# A minibinder against a cyclophilin TM1367-like protein

The starting design is a 63-residue minibinder that lies against its target through three strands and nearby loops. The target is a cyclophilin TM1367-like domain-containing protein from Oceanospirillaceae, and the sequence shown may be one domain of it.

Target sequence: MNMLSVRINEQQVRLVLRNNQIARAIADIVPFKARVRRWGDTLMFDCPLPVIPQTNIGETELSPGDVAFWSDGSSIIMGFGPTPLSSGREIRLAHPSTVWADALDDLAAFADIRTGCEVEVDLETDLKHSPVKTASGQ

Starting design: MDKIKEEVLGYDFFPKEYGPNDFTATFIDSYIDDDGNIMLVYDVILKNGNTFEFPVKKEDLEV

Co-folded model of the target and the binder:
């Protein structure tokens, strides 16, 4: 099973790829770096695909753990709470976007990340997807 | 003329139901991007209290 890691500062979130053209295209260009932009409780960053696969549909609202790609802006979007377009707790997007991965770790780990932080996206091994427990109960 | 307001209104993530009198923008940070551009970051506060950060190249604010 192919997984990616997303690392910002000292925080890391693992992603499980869905079986779609966007996920495959992104996996083909890792590793890469970008700078994040914060929009409400979402982070967005450029993902410079050389060829953007055509998609016919996209989501305007994310479920927790969804990781999306905005084709017109060639950008990855990760959400962990309300946005400027939300009327409640939903993760409302400004532009239809295709979900291409599911986060194994809580995306709220990025809740304090601000615009300008560097993000690194790389391949991840499946060896750490479920550690037995936080070591020694700390 | 308020150049930062023009730039905010043109942001792809600016909520389209709001106009130039429906938000404030306050400088909060800066950084150097990977191309060497000086980036300024503004905190945009909408009338309903929702906020977002807006990065803009410094050269795009200079007339």
């Amino acid at each position: 099973m192919n997984m990616l890691s997303v690392r910002i500062n000292e925080q890391q979130v693992r992603l499980v790829l869905r079986n779609n053209q966007i996920a495959r295209a992104i996996a083909d260009i890792v590793p890469f770096k970008a700078r994040v932009r914060r929009w409400g409780d979402t982070l967005m960053f450029d993902c410079p695909l050389p060829v953007i696969p055509q998609t016919n549909i996209g989501e305007t609202e994310l479920s927790p753990g969804d990781v999306a790609f905005w084709s017109d802006g060639s950008s990855i979007i990760m959400g962990f709470g309300p946005t400027p377009l939300s009327s409640g707790r939903e993760i409302r997007l400004a532009h239809p976007s295709t979900v291409w991965a599911d986060a194994l770790d809580d995306l709220a780990a990025f809740a304090d990340i601000r615009t300008g932080c560097e993000v690194e996206v790389d391949l991840e091994t499946d060896l750490k997807h479920s550690p037995v427990k936080t070591a020694s109960g700390q | 003329m308020d150049k930062i307001k023009e730039e905010v209104l043109g942001y792809d993530f600016f909520p389209k139901e709001y106009g130039p009198n429906d938000f404030t923008a306050t400088f909060i940070d800066s950084y150097i991007d990977d191309d060497g551009n000086i980036m300024l970051v503004y905190d945009v506060i909408l009338k309903n209290g929702n906020t977002f950060e807006f990065p803009v190249k410094k050269e795009d604010l200079e007339v």

In one binder loop, F13 nestles among target W39, M44, W70, A94 and H95, while D12 and P15 rest on target W70 and L85, respectively. The binder's third strand runs from N50, on target P84, to P55, on target R37 and T115. Along the way, binder E53 forms a salt bridge with target R114 and hydrogen bonds to target R38 and T115. Binder Y31 and V41 also cover T115, and binder D34 pairs with target R35.

All structures and binding outcomes here are computed predictions, untested by experiment. Each mutant is made from the baseline, the best design so far, and is compared with it. Mutated positions always belong to the binder.

## The periphery and the first strand

The first mutant changes E to Y at position 59 and is predicted to bind far worse. Binder E59 lies in a loop with no steady hold on the target, yet the mutant cannot be placed on the target with confidence. The contacts do not explain this result.

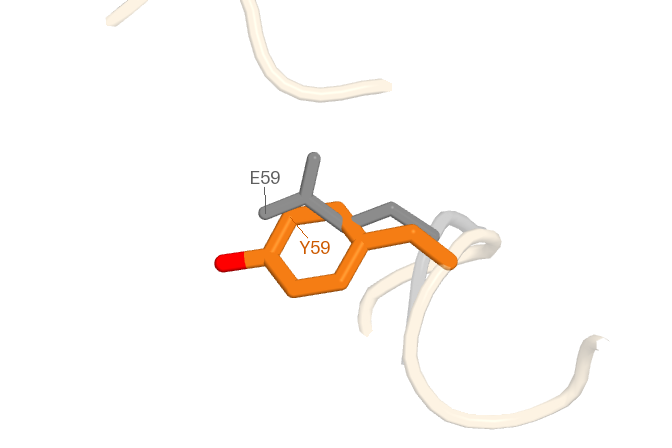
E to Y at position 59, with the old side chain gray and the new one orange; target residues, blue in close-ups, are too distant to be drawn here. Here and below, any dashes link polar atoms that lie close in one sampled model; the description keeps to bonds found in a majority of the models.

With Y to W at position 31, the modelled interface deteriorates sharply. From the first strand, the tyrosine lies against target T115 and G116, whereas the tryptophan mutant has no reliable binding mode. Packing against glycine means approaching the target's backbone closely, which may leave little room for a larger ring.

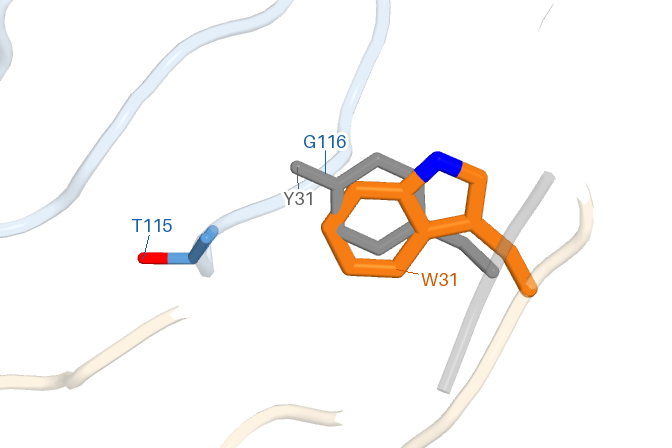
Y to W at position 31, beside target T115 and G116.

## Around target W70 and L85

Combining P to A at position 15 with L to M at position 46 is predicted to be very harmful. Binder P15 rests on target L85, while L46, in the second strand, only grazes target P84. The mutant's placement is uncertain. Proline restricts the backbone, so losing it could loosen the loop, but the two mutations cannot be judged separately.

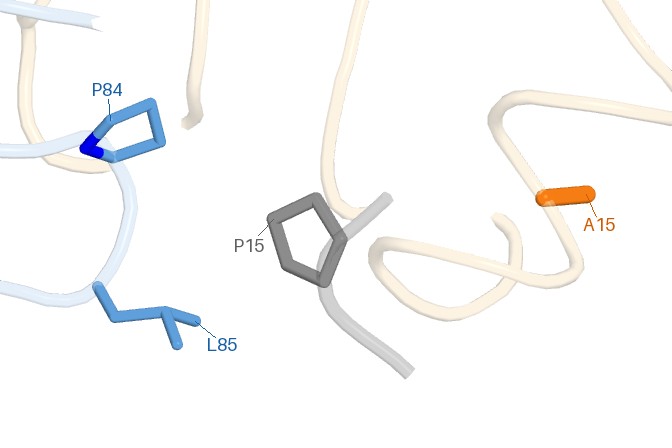
P to A at position 15, with the mutant laid onto the baseline's pose near target P84 and L85.

Changing D to A at position 12 is predicted to destabilize the complex greatly. This loop aspartate leans on target W70 and has a backbone hydrogen bond to target H95; with alanine, no dependable arrangement emerges. A methyl group may be too little to replace the shape and polarity of aspartate.

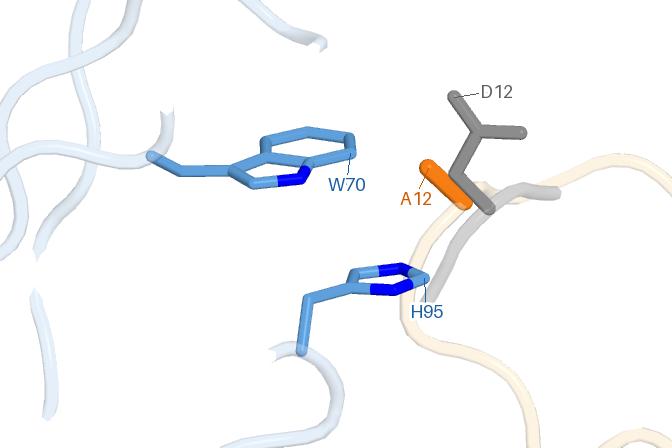
D to A at position 12, next to target W70 and H95.

A mutant with D to I at position 12 is also predicted to bind far worse, and its contacts cannot be assigned. Isoleucine offers more nonpolar surface to target W70 than alanine does, so simply restoring bulk appears insufficient. The site may depend on aspartate's charge or on the loop conformation it allows.

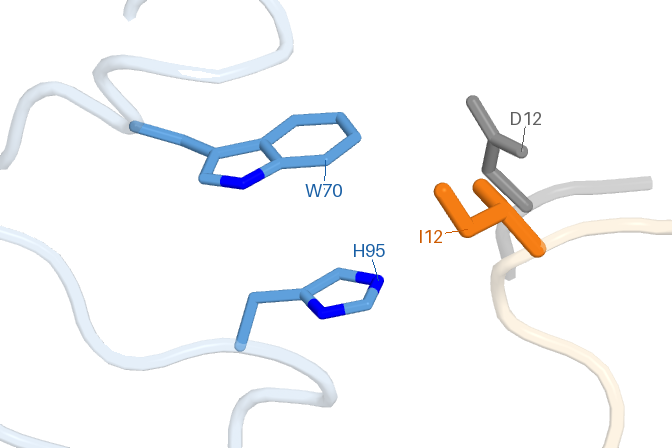
D to I at position 12, next to target W70 and H95.

On mutation of F to L at position 13, the modelled interface deteriorates severely. Phenylalanine makes a backbone hydrogen bond to target W39 and occupies the pocket lined by W39, M44, W70, A94 and H95. The leucine mutant finds no convincing fit. Both side chains are hydrophobic, which suggests that the two target tryptophans favor a flat ring over a branched chain.

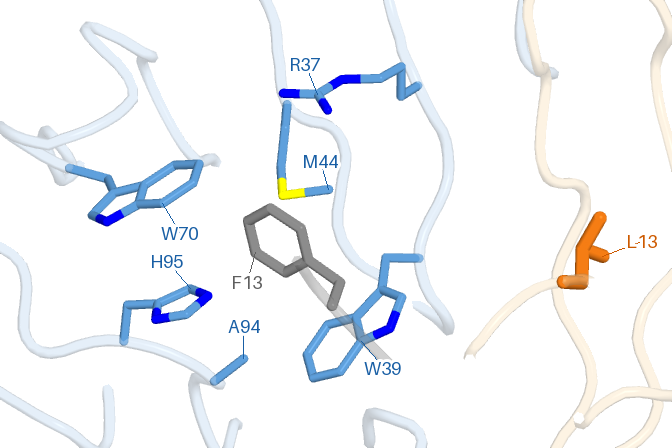
F to L at position 13, overlaid on the baseline's pose among target W39, M44, W70, A94 and H95.

## Along the third strand

The pair N to Q at position 50 and F to Y at position 52 is predicted to be strongly harmful. Binder N50 sits against target P84 and hydrogen bonds to its backbone, while F52 touches target W39 and P84. The mutant has no well-defined position. An extra methylene could displace the amide, and an extra hydroxyl could crowd the ring's neighbors; either or both may be responsible.

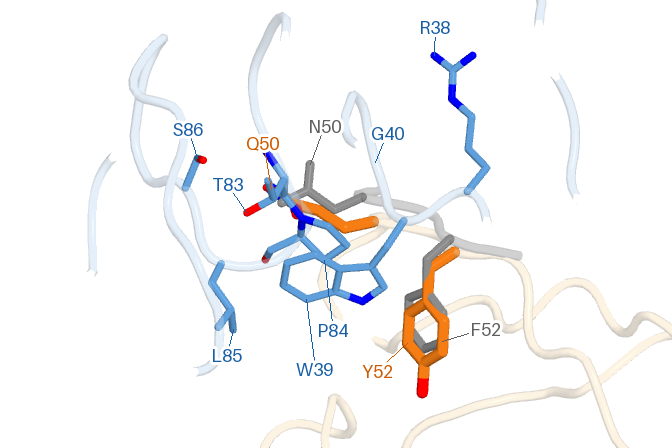
N to Q at position 50 and F to Y at position 52, near target W39, G40, P84 and L85.

Mutating P to W at position 55 is predicted to destabilize the complex severely. The compact proline fits against target R37 and T115, but the tryptophan mutant cannot be positioned reliably. Proline's shape or its backbone constraint may be needed here. The starting design remains the baseline.

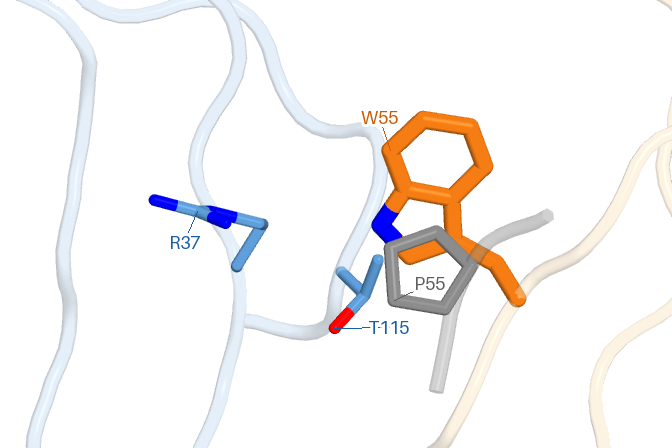
P to W at position 55, beside target R37 and T115.

## The tryptophan-lined pocket and its surroundings

The mutant with F to H at position 13 is predicted to bind better, and it becomes the baseline. Histidine keeps the backbone hydrogen bond to target W39 and the packing with W39, M44, W70 and A94, although it no longer presses against target H95. Unlike leucine, it retains a flat aromatic ring. Its smaller size or greater polarity may suit the pocket, but it makes no new contact that accounts for the gain.

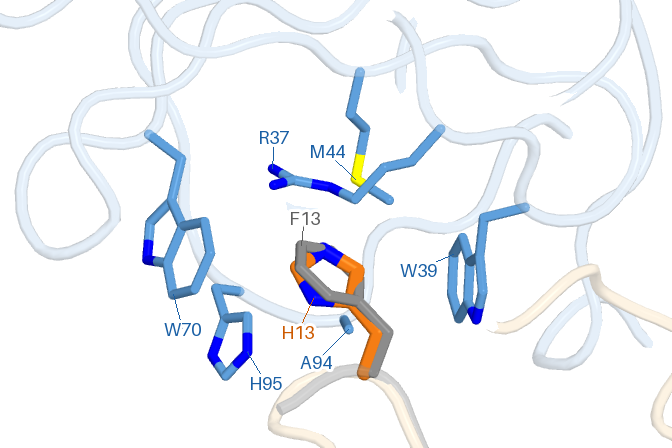
F to H at position 13, among target W39, M44, W70, A94 and H95.

On this baseline, P to E at position 55 is predicted to be very harmful. Proline's packing with target R37 and T115 gives way to an unresolved binding mode, even though glutamate could in principle pair with the arginine. Together with the tryptophan result, this suggests that a small, rigid residue matters more here than added surface or complementary charge.

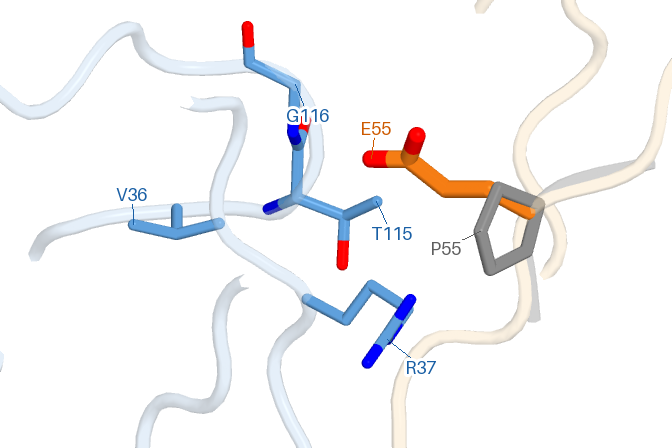
P to E at position 55, superimposed on the baseline's pose near target V36, R37, T115 and G116.

With D to Y at position 12, the design is predicted to bind far worse. Tyrosine might seem a natural partner for target W70 and H95, the residues that aspartate touches, but no trustworthy complex results. Small, branched and aromatic replacements have now all fared poorly, pointing to a preference for the short acidic side chain.

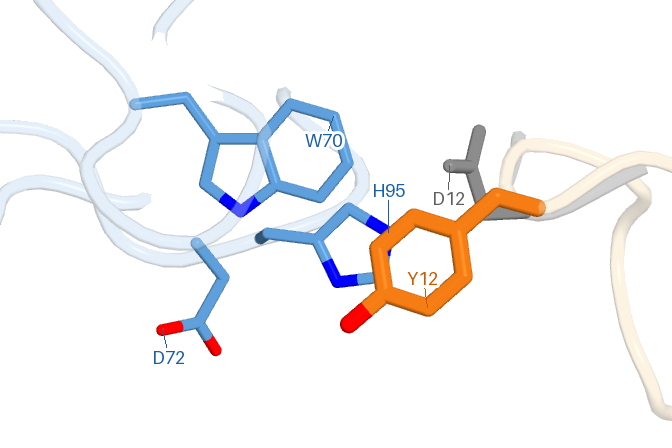
D to Y at position 12, near target W70, D72 and H95.

When N to R at position 48 is combined with N to F at position 50, the modelled interface deteriorates greatly. The loop residue N48 brushes target P84, whereas arginine makes no lasting contact. Phenylalanine at position 50 still lies against P84, but its side chain cannot make asparagine's hydrogen bond to the backbone there. Elsewhere, binder E53 loses packing with target R38, and binder D12 gains a salt bridge with target R37. The lost hydrogen bond is a plausible cause, though neither mutation is tested alone.

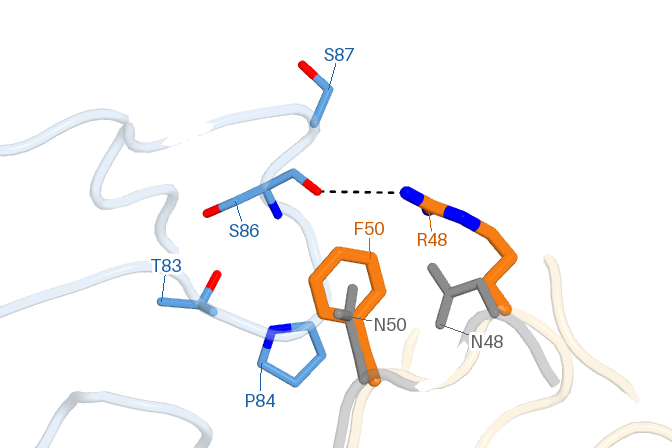
N to R at position 48 and N to F at position 50, beside target T83, P84, S86 and S87.

Two loop mutations, D to E at position 12 and E to F at position 17, are together predicted to destabilize the complex strongly. In the baseline, D12 meets target W70 and H95, while E17 only skims target L85. How the mutant sits is unclear. Glutamate preserves the charge at position 12, so side-chain length may matter, but the new hydrophobic ring at position 17 could equally be at fault.

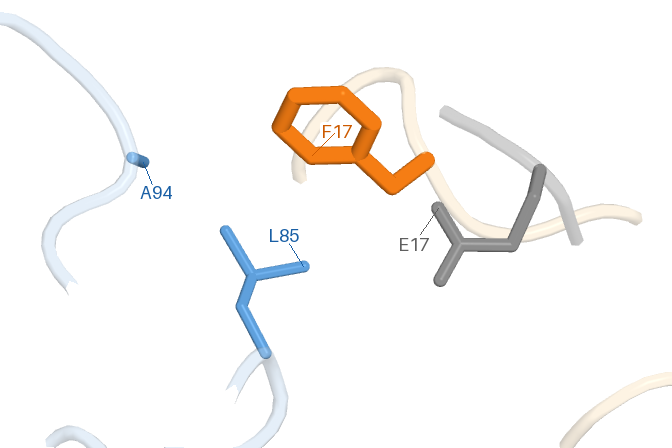
E to F at position 17, near target L85 and A94.

Changing H to Y at position 13 gives a design predicted to bind far worse. Histidine fits among target W39, M44, W70 and A94, whereas the tyrosine mutant settles into no clear pose. Aromaticity alone is apparently insufficient. The pocket seems to want a flat ring no longer than phenylalanine's, and tyrosine's hydroxyl may lack room or a hydrogen-bonding partner.

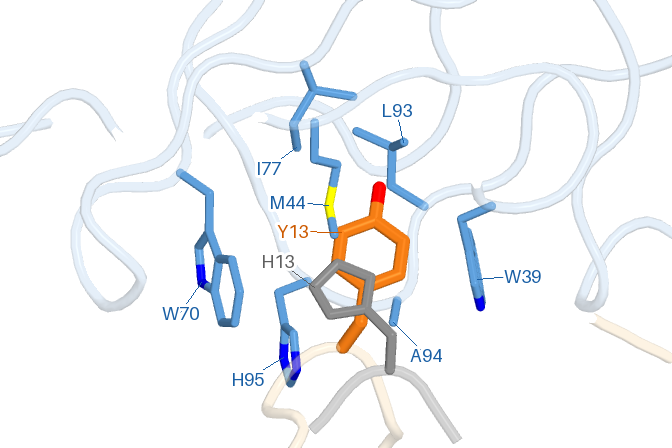
H to Y at position 13, surrounded by target W39, M44, W70, I77, L93, A94 and H95.

## The interface near target G40 and R35

Pairing I to K at position 45 with T to S at position 51 is predicted to be highly harmful. Neither residue at position 45, in the second strand, contacts the target steadily. In the third strand, T51 shares a backbone-to-backbone hydrogen bond with target G40, while serine makes only glancing contact with target G40 and P84. Isoleucine and threonine are both β-branched and favor strands, so replacing them may disturb the backbone alignment. The share due to each mutation is unknown.

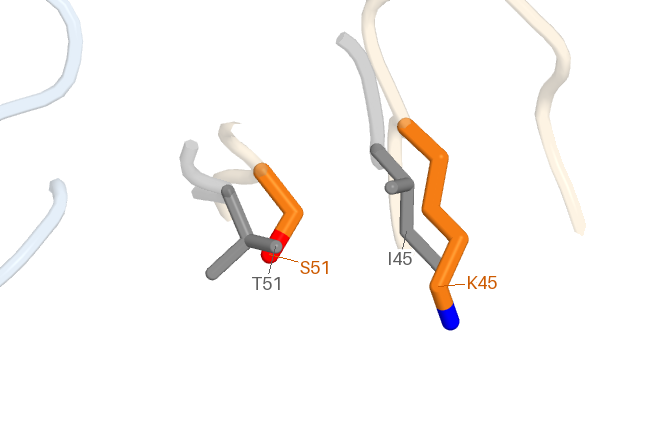
I to K at position 45 and T to S at position 51, with no target residue near enough to be drawn.

With G to K at position 10 and D to N at position 34, the modelled interface improves, and both mutations join the baseline. Position 10, in the first helix, has no steady target contact before or after. The loop residue D34 forms a salt bridge with target R35 but also lies near the negative charge of target E118. Neutral asparagine hydrogen bonds to R35 without that repulsion.

Meanwhile, binder Y11 gains a hydrogen bond and packing with target R37, and binder D12 gains a salt bridge to it. Relief of repulsion, a shift in the loop following K10, or both could explain the improvement, so neither mutation can be credited alone.

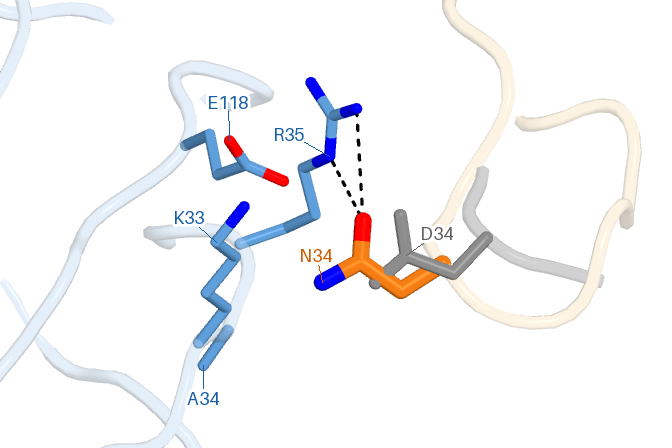
D to N at position 34, beside target K33, A34, R35 and E118.

## The interface as a whole

The best design carries G to K at position 10, F to H at position 13 and D to N at position 34. Its interface is modelled with confidence, and it is predicted to bind far better than the starting design.

Final design: MDKIKEEVLKYDHFPKEYGPNDFTATFIDSYIDNDGNIMLVYDVILKNGNTFEFPVKKEDLEV

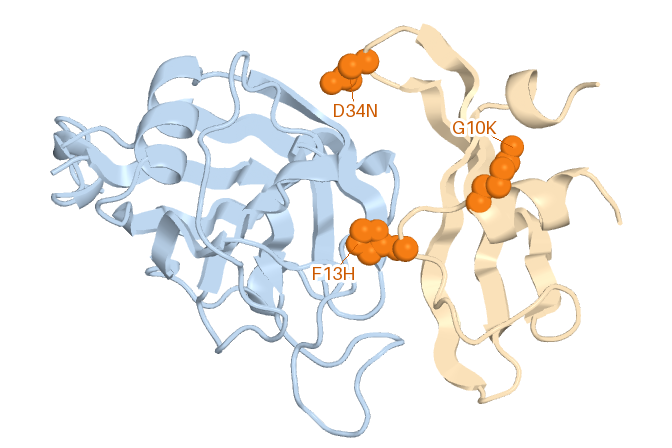
The whole final complex, with the target pale blue, the binder pale orange and the side chains that differ from the start shown as orange spheres.

The predictions favor a compact aromatic ring at binder position 13, in the pocket around target W39 and W70. Histidine is preferred to phenylalanine, while leucine and tyrosine are best avoided. Beside it, they favor aspartate at position 12 over alanine, isoleucine or tyrosine. Binder Y11 and D12 both engage target R37, although the D12 salt bridge also appears in a much poorer mutant and is no guarantee of a better interface.

Around target T115, the favored design keeps binder Y31, V41, E53 and P55, with E53 supplying hydrogen bonds and a charge partner for target R114. Tryptophan at position 31 or 55 and glutamate at position 55 are strongly disfavored. So is tyrosine at position 59, a warning that a residue without steady contacts is not necessarily free to change.

Evidence from paired mutations is less certain. It favors keeping binder P15 on target L85, the short amide of N50 and the ring of F52 on target P84, and β-branched residues at positions 45 and 51. It also supports a neutral hydrogen-bonding residue at position 34, near target R35 and E118, together with lysine at position 10. Overall, the predictions favor side chains of closely matched shape and suitable polarity, and disfavor added bulk where the binder already fits.